Side-chain substitutions in a minibinder against holo-[acyl-carrier-protein] synthase

The surface covered by the binder was a stretch of β-sheet on holo-[acyl-carrier-protein] synthase from Pseudomonadota. It combined the N-terminal strand with a pair of strands near the C-terminus, and was largely hydrophobic, with charged and polar residues around the turn joining that pair. A 64-residue minibinder lay against it, making contact through its first and second helices.

Target sequence: MTILGIGTDIVEIARLAATLQRHPKRFPERILHPNELERFASQANPIAWLAKRFATKEALAKALGTGIGKEVRLQEIETTHDPRGKPLLQLHGVTLTTATAMGVTSCQLSVADERTHALAFVILVGI

Starting binder sequence: SAEEELARQMQRVAFKILRRYIRGLREEGDKGKERELINLMVRLLAPLLNLSRREVRRALNLPQ

A model of the two together, with the target as the first chain:
Amino acid sequence: MTILGIGTDIVEIARLAATLQRHPKRFPERILHPNELERFASQANPIAWLAKRFATKEALAKALGTGIGKEVRLQEIETTHDPRGKPLLQLHGVTLTTATAMGVTSCQLSVADERTHALAFVILVGI
Amino acid sequence: SAEEELARQMQRVAFKILRRYIRGLREEGDKGKERELINLMVRLLAPLLNLSRREVRRALNLPQ
């Protein structure tokens, strides 16, 4: 088992809020997995919640070494939670195929926000 | 053990990346932004590396 990739991303919440204001329906639809989109609709603080998701997706794309594109899709990178509330990454579709082809067997995620920024770290582990 | 070696590797790489980020923040000169992002980094690294926040701050040569 070894580290195959590492990615991090910092999101300025005000800039994300501006984008959401311009495209309140299309922007979440373009970046969120369907399960995340359902949860977004019920969030009391949707901007910070969305900022963490966006930072996580970008961090994963960086860890894979490709960025967002044909091989890595924002909507295919889902943040879920274990029963204790710890955030977990679940990959879908083409993005899952890309990670599997690299030998990834585990994704380690840490994500948090403060007043003005959200930050995510992703570490990819595998054989 | 292999698990202990992976944990040490994760710490080394995480701290290397973060030290680079902190250096960049200090060069920008915005003390408020620097403090906020450093606090955020410490909060993130502690659970990821299974360390206390105090241990993370010490490893990054930050004030306690």
């Amino acid at each position: 088992m070894t580290i195959l990739g590492i990615g991090t991303d910092i999101v300025e919440i005000a800039r994300l809020a501006a984008t959401l204001q311009r495209h309140p329906k299309r922007f979440p639809e373009r970046i969120l997995h369907p399960n995340e989109l359902e949860r977004f609709a019920s969030q009391a603080n949707p901007i910070a919640w969305l900022a963490k998701r966006f930072a996580t997706k970008e961090a994963l794309a960086k860890a894979l070494g490709t960025g967002i594109g044909k091989e890595v899709r924002l909507q295919e990178i889902e943040t879920t939670h274990d029963p204790r509330g710890k955030p977990l990454l679940q990959l879908h579709g083409v993005t899952l195929t890309t990670a599997t082809a690299m030998g990834v067997t585990s994704c380690q995620l840490s994500v948090a926000d403060e007043r003005t920024h959200a930050l995510a770290f992703v570490i990819l582990v595998g054989i | 053990s292999a698990e202990e070696e992976l944990a040490r590797q994760m710490q080394r790489v995480a701290f290397k990346i973060l030290r680079r980020y902190i250096r960049g923040l200090r060069e920008e000169g915005d003390k408020g932004k620097e403090r906020e992002l450093i606090n955020l980094m410490v909060r993130l690294l502690a659970p990821l590396l299974n360390l206390s926040r105090r241990e993370v701050r010490r490893a990054l040569n930050l004030p306690q």

All structures and binding outcomes described here were computed, and none was measured experimentally. Each mutant was made from the running best, initially the starting binder, and compared with it.

The predicted outcome of L to R at position 40 was a loss in engagement of the target. On the second helix, L40 had rested against target A112, D113, E114, H117, A118 and L119, whereas the arginine mutant could not be placed with confidence. A long, charged side chain probably suited this closely packed site poorly, and leucine was retained.

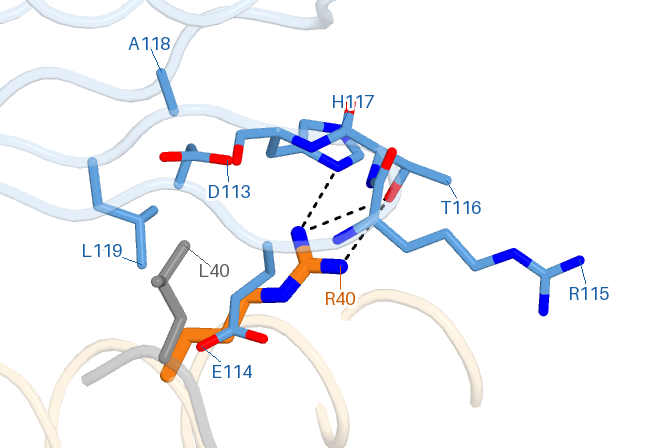
L to R at position 40, with the old side chain in gray, the new one in orange and target residues D113 to L119 in blue. Each close-up shows one of several predicted models, with close polar atoms joined by dashes; some don't hold up in repeat predictions, and the text doesn't count them.

With L to A at position 18, predicted affinity rose far above that of the running best. L18, on the first helix, had leaned on target F121, while alanine made no lasting contact. Binder M10 now reached target Q108 and binder E36 hydrogen-bonded to the backbone of target H117, although binder Y21 left target T8. The leucine may have crowded the interface, so that trimming it let the helices settle. This mutant became the running best.

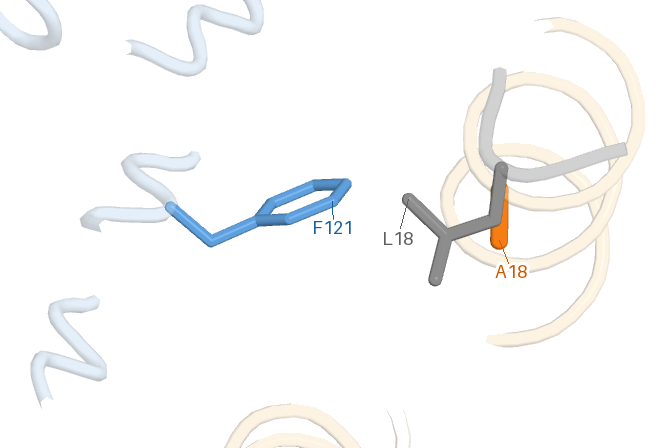
L to A at position 18, beside target F121.

For L to R at position 37, modelled binding deteriorated sharply. L37, on the second helix, had covered target I10 and H117, and with arginine there no reliable complex emerged. Isoleucine and the face of a histidine ring offer little compensation for burying a charge, which may explain the loss.

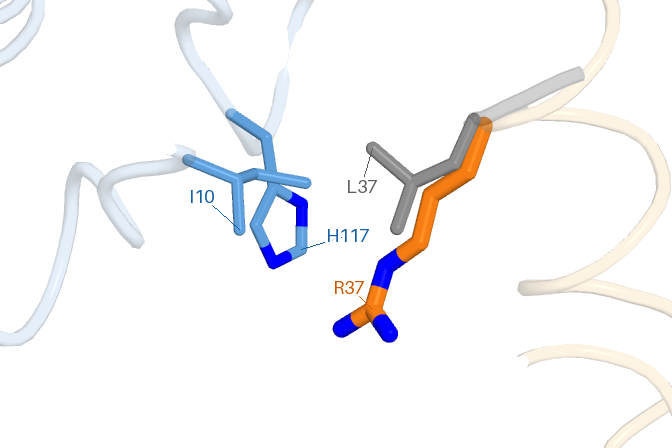
L to R at position 37, with target I10 and H117.

Exchanging E for Y at position 36 gave a binder predicted to be weaker. E36, on the second helix, had touched target E114 and T116, hydrogen-bonding to the T116 side chain and the backbone from R115 to H117. Tyrosine lay against target E114 and H117 and bonded to the backbone from E114 to T116, but binder L40 lost target E114 and A118. The ring perhaps disturbed that neighbouring packing.

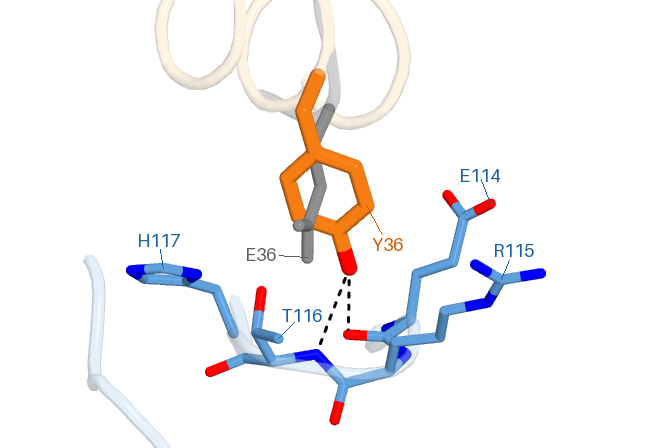
E to Y at position 36, near target E114 to H117.

With M to L at position 10 and M to L at position 41 in place, computed binding fell steeply. On the first helix, position 10 kept target I3 and I123 but lost Q108; on the second, position 41 kept target L119 but lost F121. Binder E36 also gave up hydrogen bonds to the backbone of target R115 and H117. Branched leucine may have lacked the reach of methionine, though neither substitution could be blamed alone.

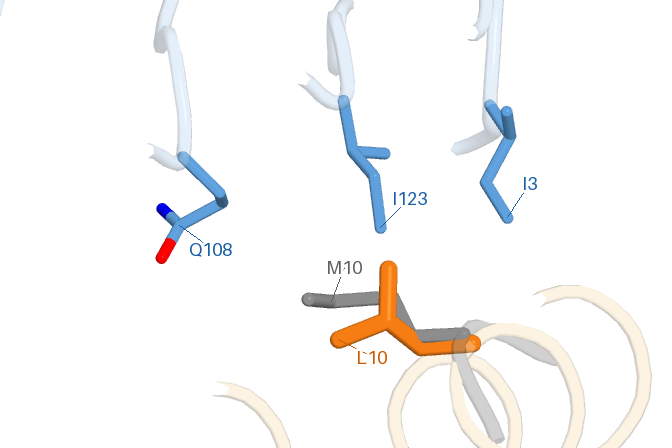
M to L at position 10, with target I3, Q108 and I123.

The substitution of I to A at position 17 brought essentially no change in predicted engagement. I17, on the first helix, had sat against target I6 and F121, which alanine only grazed, and binder Q9 lost its contact with target I3. This packing appeared to contribute little overall, and the running best kept its isoleucine.

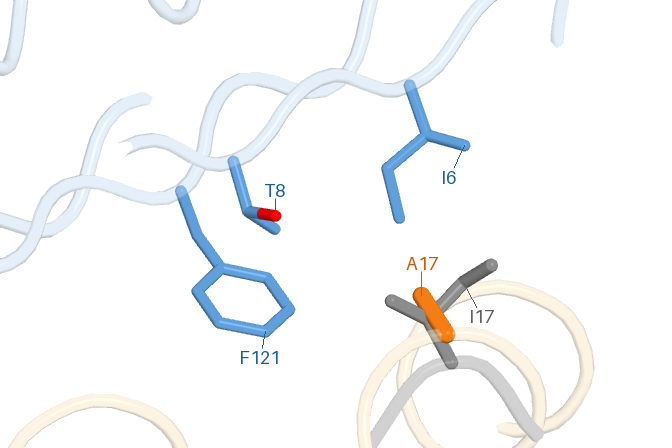
I to A at position 17, with target I6, T8 and F121.

The expected affinity of the mutant carrying L to F at position 40 sank far below that of the running best. Phenylalanine still met target A112, D113, E114 and L119, but not H117 or A118. Binder E36 lost its packing against target E114 and its bonds to the backbone of R115 and T116. The ring was probably too large for the site, hydrophobic though it was.

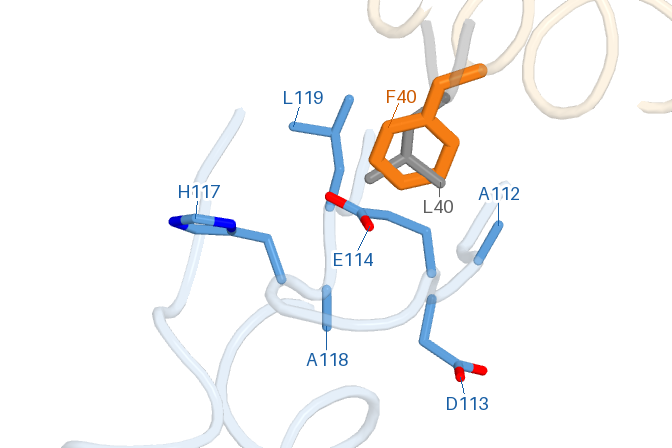
L to F at position 40, among target A112 to E114 and H117 to L119.

For M to T at position 10 together with K to W at position 33, predicted binding deteriorated. Threonine only brushed target I3 and I123, where methionine had engaged them along with Q108. On the second helix, tryptophan lay against target E12 and H117, whereas lysine had scarcely reached H117. Binder E36 also sat close to the like charge of target E114. The new aromatic contact may have failed to offset these costs, but the substitutions were not separated.

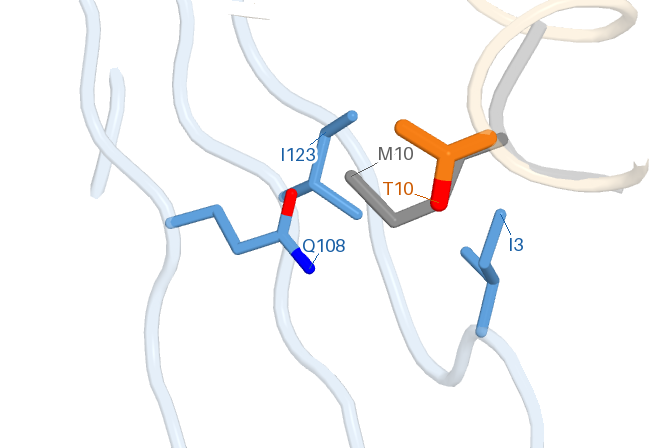
M to T at position 10, with target I3, Q108 and I123.

Introducing L to P at position 44 left the binder weaker in the prediction. Like leucine, proline contacted target S110 and V111 and hydrogen-bonded through its backbone to S110, but it traded target L119 for A112 and F121. Binder E36 lost bonds to the backbone of target R115 and T116. Proline lacks the amide hydrogen used in helical bonding and may have distorted this part of the second helix.

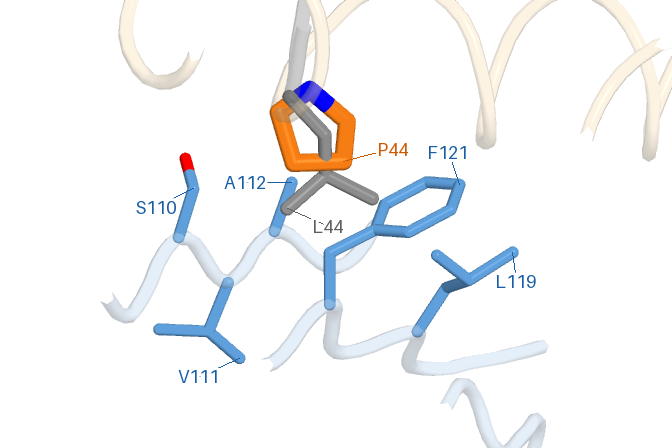
L to P at position 44, with target S110 to A112, L119 and F121.

With L to Y at position 40 in place, modelled binding fell greatly. The leucine's fit between target A112 to E114 and H117 to L119 gave way to a complex too uncertain to interpret. As with phenylalanine, excess bulk was a plausible cause, perhaps compounded by the polar hydroxyl.

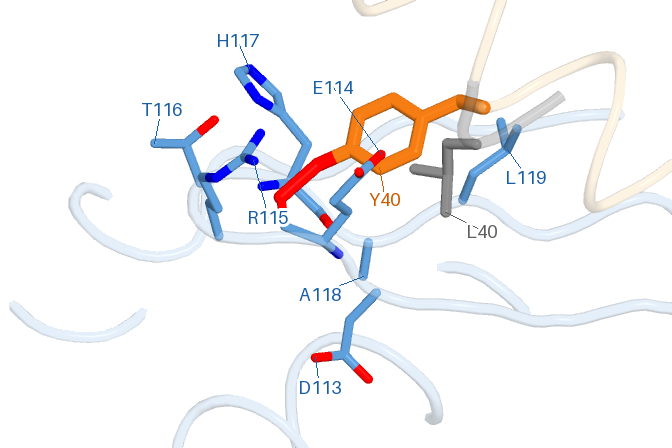
L to Y at position 40, alongside target D113 to L119.

The predicted outcome of E to R at position 36 was an improvement. Arginine gave up the glutamate's hydrogen bonds to the target backbone but kept a bond to target T116 and formed a salt bridge with target E114, while binder R43 lost its own bridge to that residue. Placing a positive charge beside the acidic E114 probably outweighed the nearness of target R115. The substitution joined A18 in the running best.

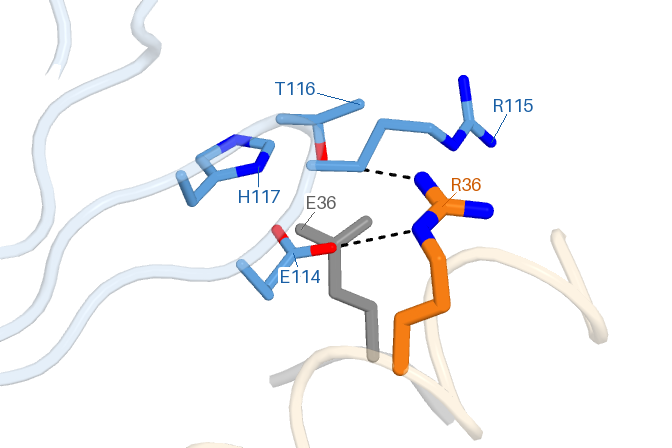
E to R at position 36, near target E114 to H117.

Combining R to P at position 36 with L to V at position 44 raised expected affinity above that of the running best. Proline lost the salt bridge and hardly touched target E114. Valine kept the backbone hydrogen bond to target S110 and the packing against S110, V111 and L119, exchanging target A120 and F121 for A112. Binder L40 gained target H117 and A118, and binder V13 regained target I3. The smaller residues may have allowed closer seating, although neither could be credited alone. Both were carried forward.

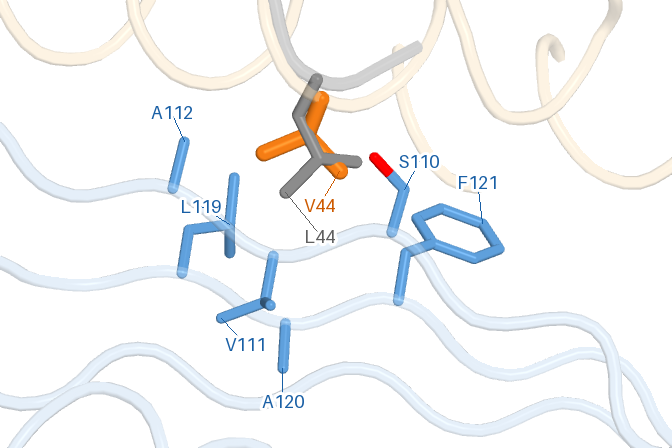
L to V at position 44, with target S110 to A112 and L119 to F121.

For L to R at position 40, now made alongside P36 and V44, computed binding deteriorated severely. Leucine had again been nestled among target A112 to E114 and H117 to L119, and arginine again yielded no dependable placement. Smaller neighbours apparently made the site no more hospitable to a long, charged residue.

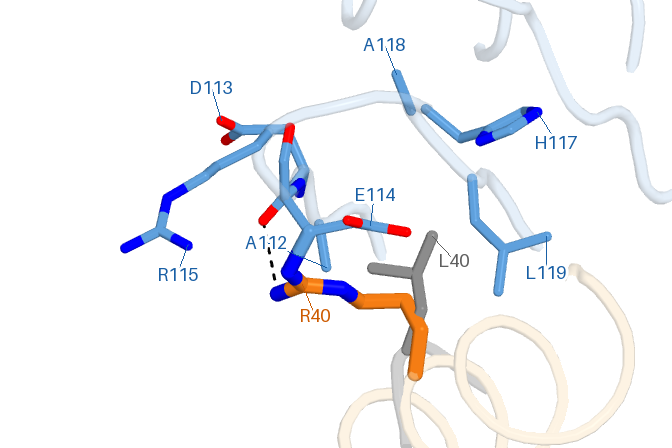
L to R at position 40, with target A112 to R115 and H117 to L119.

After V to A at position 13, the mutant was predicted to bind much like the running best. V13, on the first helix, had covered target I3 and I6, which alanine touched only lightly. Binder I17 picked up contact with target I6 and may have compensated. Valine was kept.

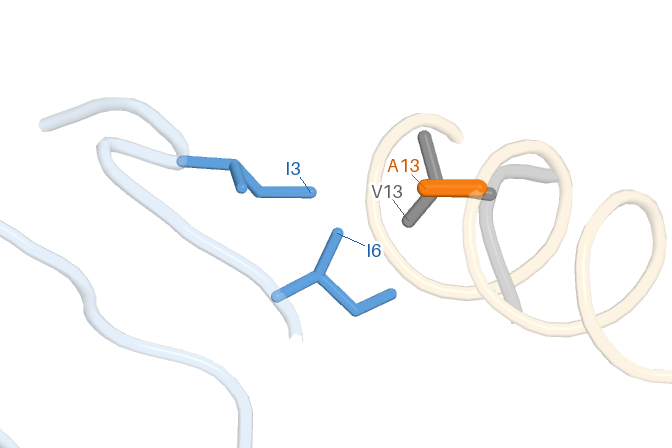
V to A at position 13, beside target I3 and I6.

With R to K at position 43 in place, modelled binding stayed about level. Lysine preserved the hydrogen bond from the second helix to the backbone of target D113 and added contact with target A112, while binder L48 lost target L109. Either basic side chain seemed able to fill this role, and arginine remained.

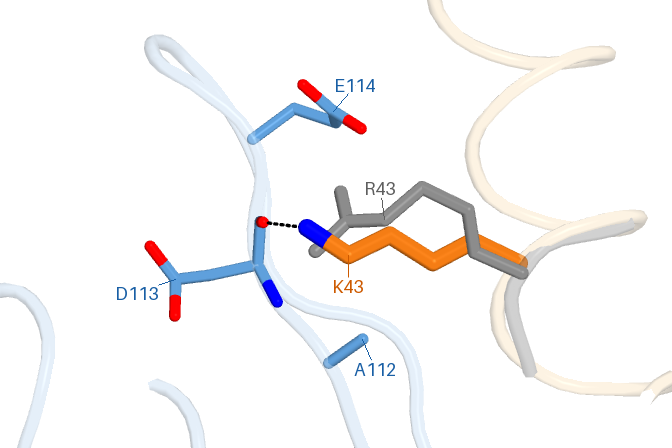
R to K at position 43, with target A112, D113 and E114.

The substitution of Q to Y at position 9 made no appreciable difference to predicted engagement. Both residues rested on target I3 from the first helix. Binder I17 gained target I6 as binder L6 lost target V125. This position probably had room for a ring without profiting from it, and the running best was unchanged.

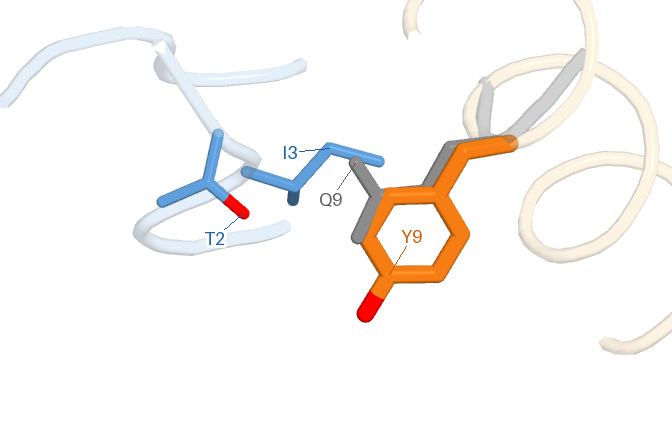
Q to Y at position 9, beside target T2 and I3.

With A to E at position 14, predicted affinity sank far below that of the running best. A14, on the first helix, had faced target F121, and glutamate extended to I123 as well. Some contacts appeared elsewhere, but binder L48 lost target Q108 and L109, and binder L6 shifted from target V125 to M1. Forcing a carboxylate against hydrophobic side chains probably cost more than the added contact returned.

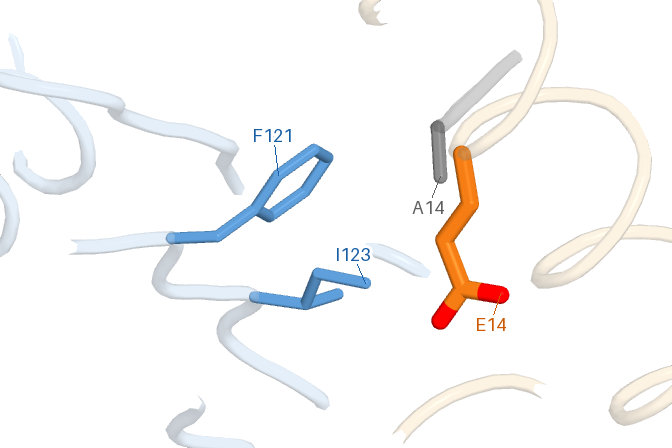
A to E at position 14, with target F121 and I123.

For L to F at position 40 together with V to L at position 44, computed binding deteriorated greatly. Phenylalanine touched the same target residues as L40 had, and L44 kept the contacts of valine except target A112, so local contacts explained little. Binder M41, however, lost target F121, and binder L48 lost target L109 and I123. Added bulk may have lifted the second helix, in keeping with the earlier phenylalanine mutant, though the share of each substitution was unresolved.

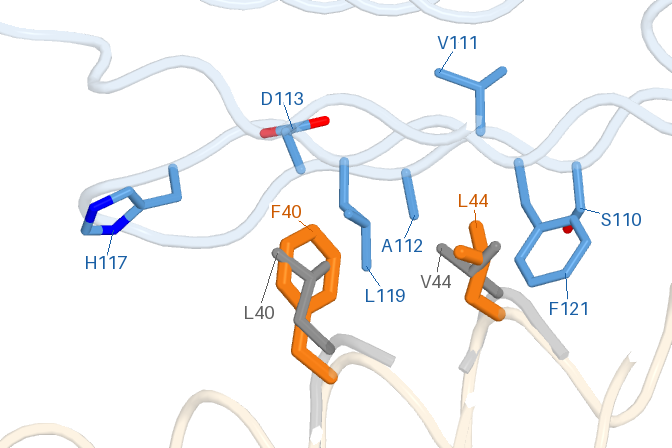
L to F at position 40 and V to L at position 44, with target S110 to D113, H117, L119 and F121.

The best design overall carried L to A at position 18, E to P at position 36 and L to V at position 44. Its interface was modelled with confidence, and it was predicted to bind far better than the starting binder.

Final binder sequence: SAEEELARQMQRVAFKIARRYIRGLREEGDKGKERPLINLMVRVLAPLLNLSRREVRRALNLPQ

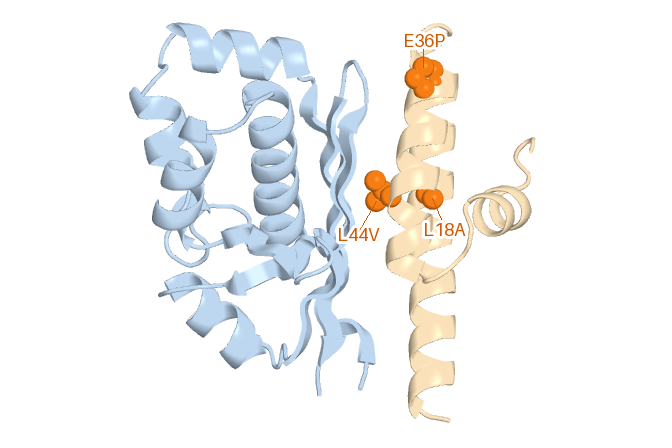
The whole final complex, with the target in pale blue, the binder in pale orange and the side chains that differ from the start as orange spheres.

Taken together, the predictions favored hydrophobic side chains closely sized to the sheet. On the second helix, they favored leucine at position 40, between target A112 and L119, and leucine at position 37, over target I10 and H117. Binder V44 lay beside target S110, while L45 and L48 extended the packing across target F121. Methionine was preferred at binder positions 10 and 41, on the evidence of paired substitutions. On the first helix, alanine was favored over glutamate at position 14 and over leucine at position 18, both near target F121.

Binder positions 9, 13 and 17 tolerated the substitutions tried, and either arginine or lysine served at position 43. At position 36, beside target E114, arginine was preferred to glutamate, and proline accompanied by V44 did better still. The predictions argued against tyrosine at position 36 and proline at position 44, and more strongly against aromatic bulk at position 40 or charged side chains in the packed sites at positions 14, 37 and 40.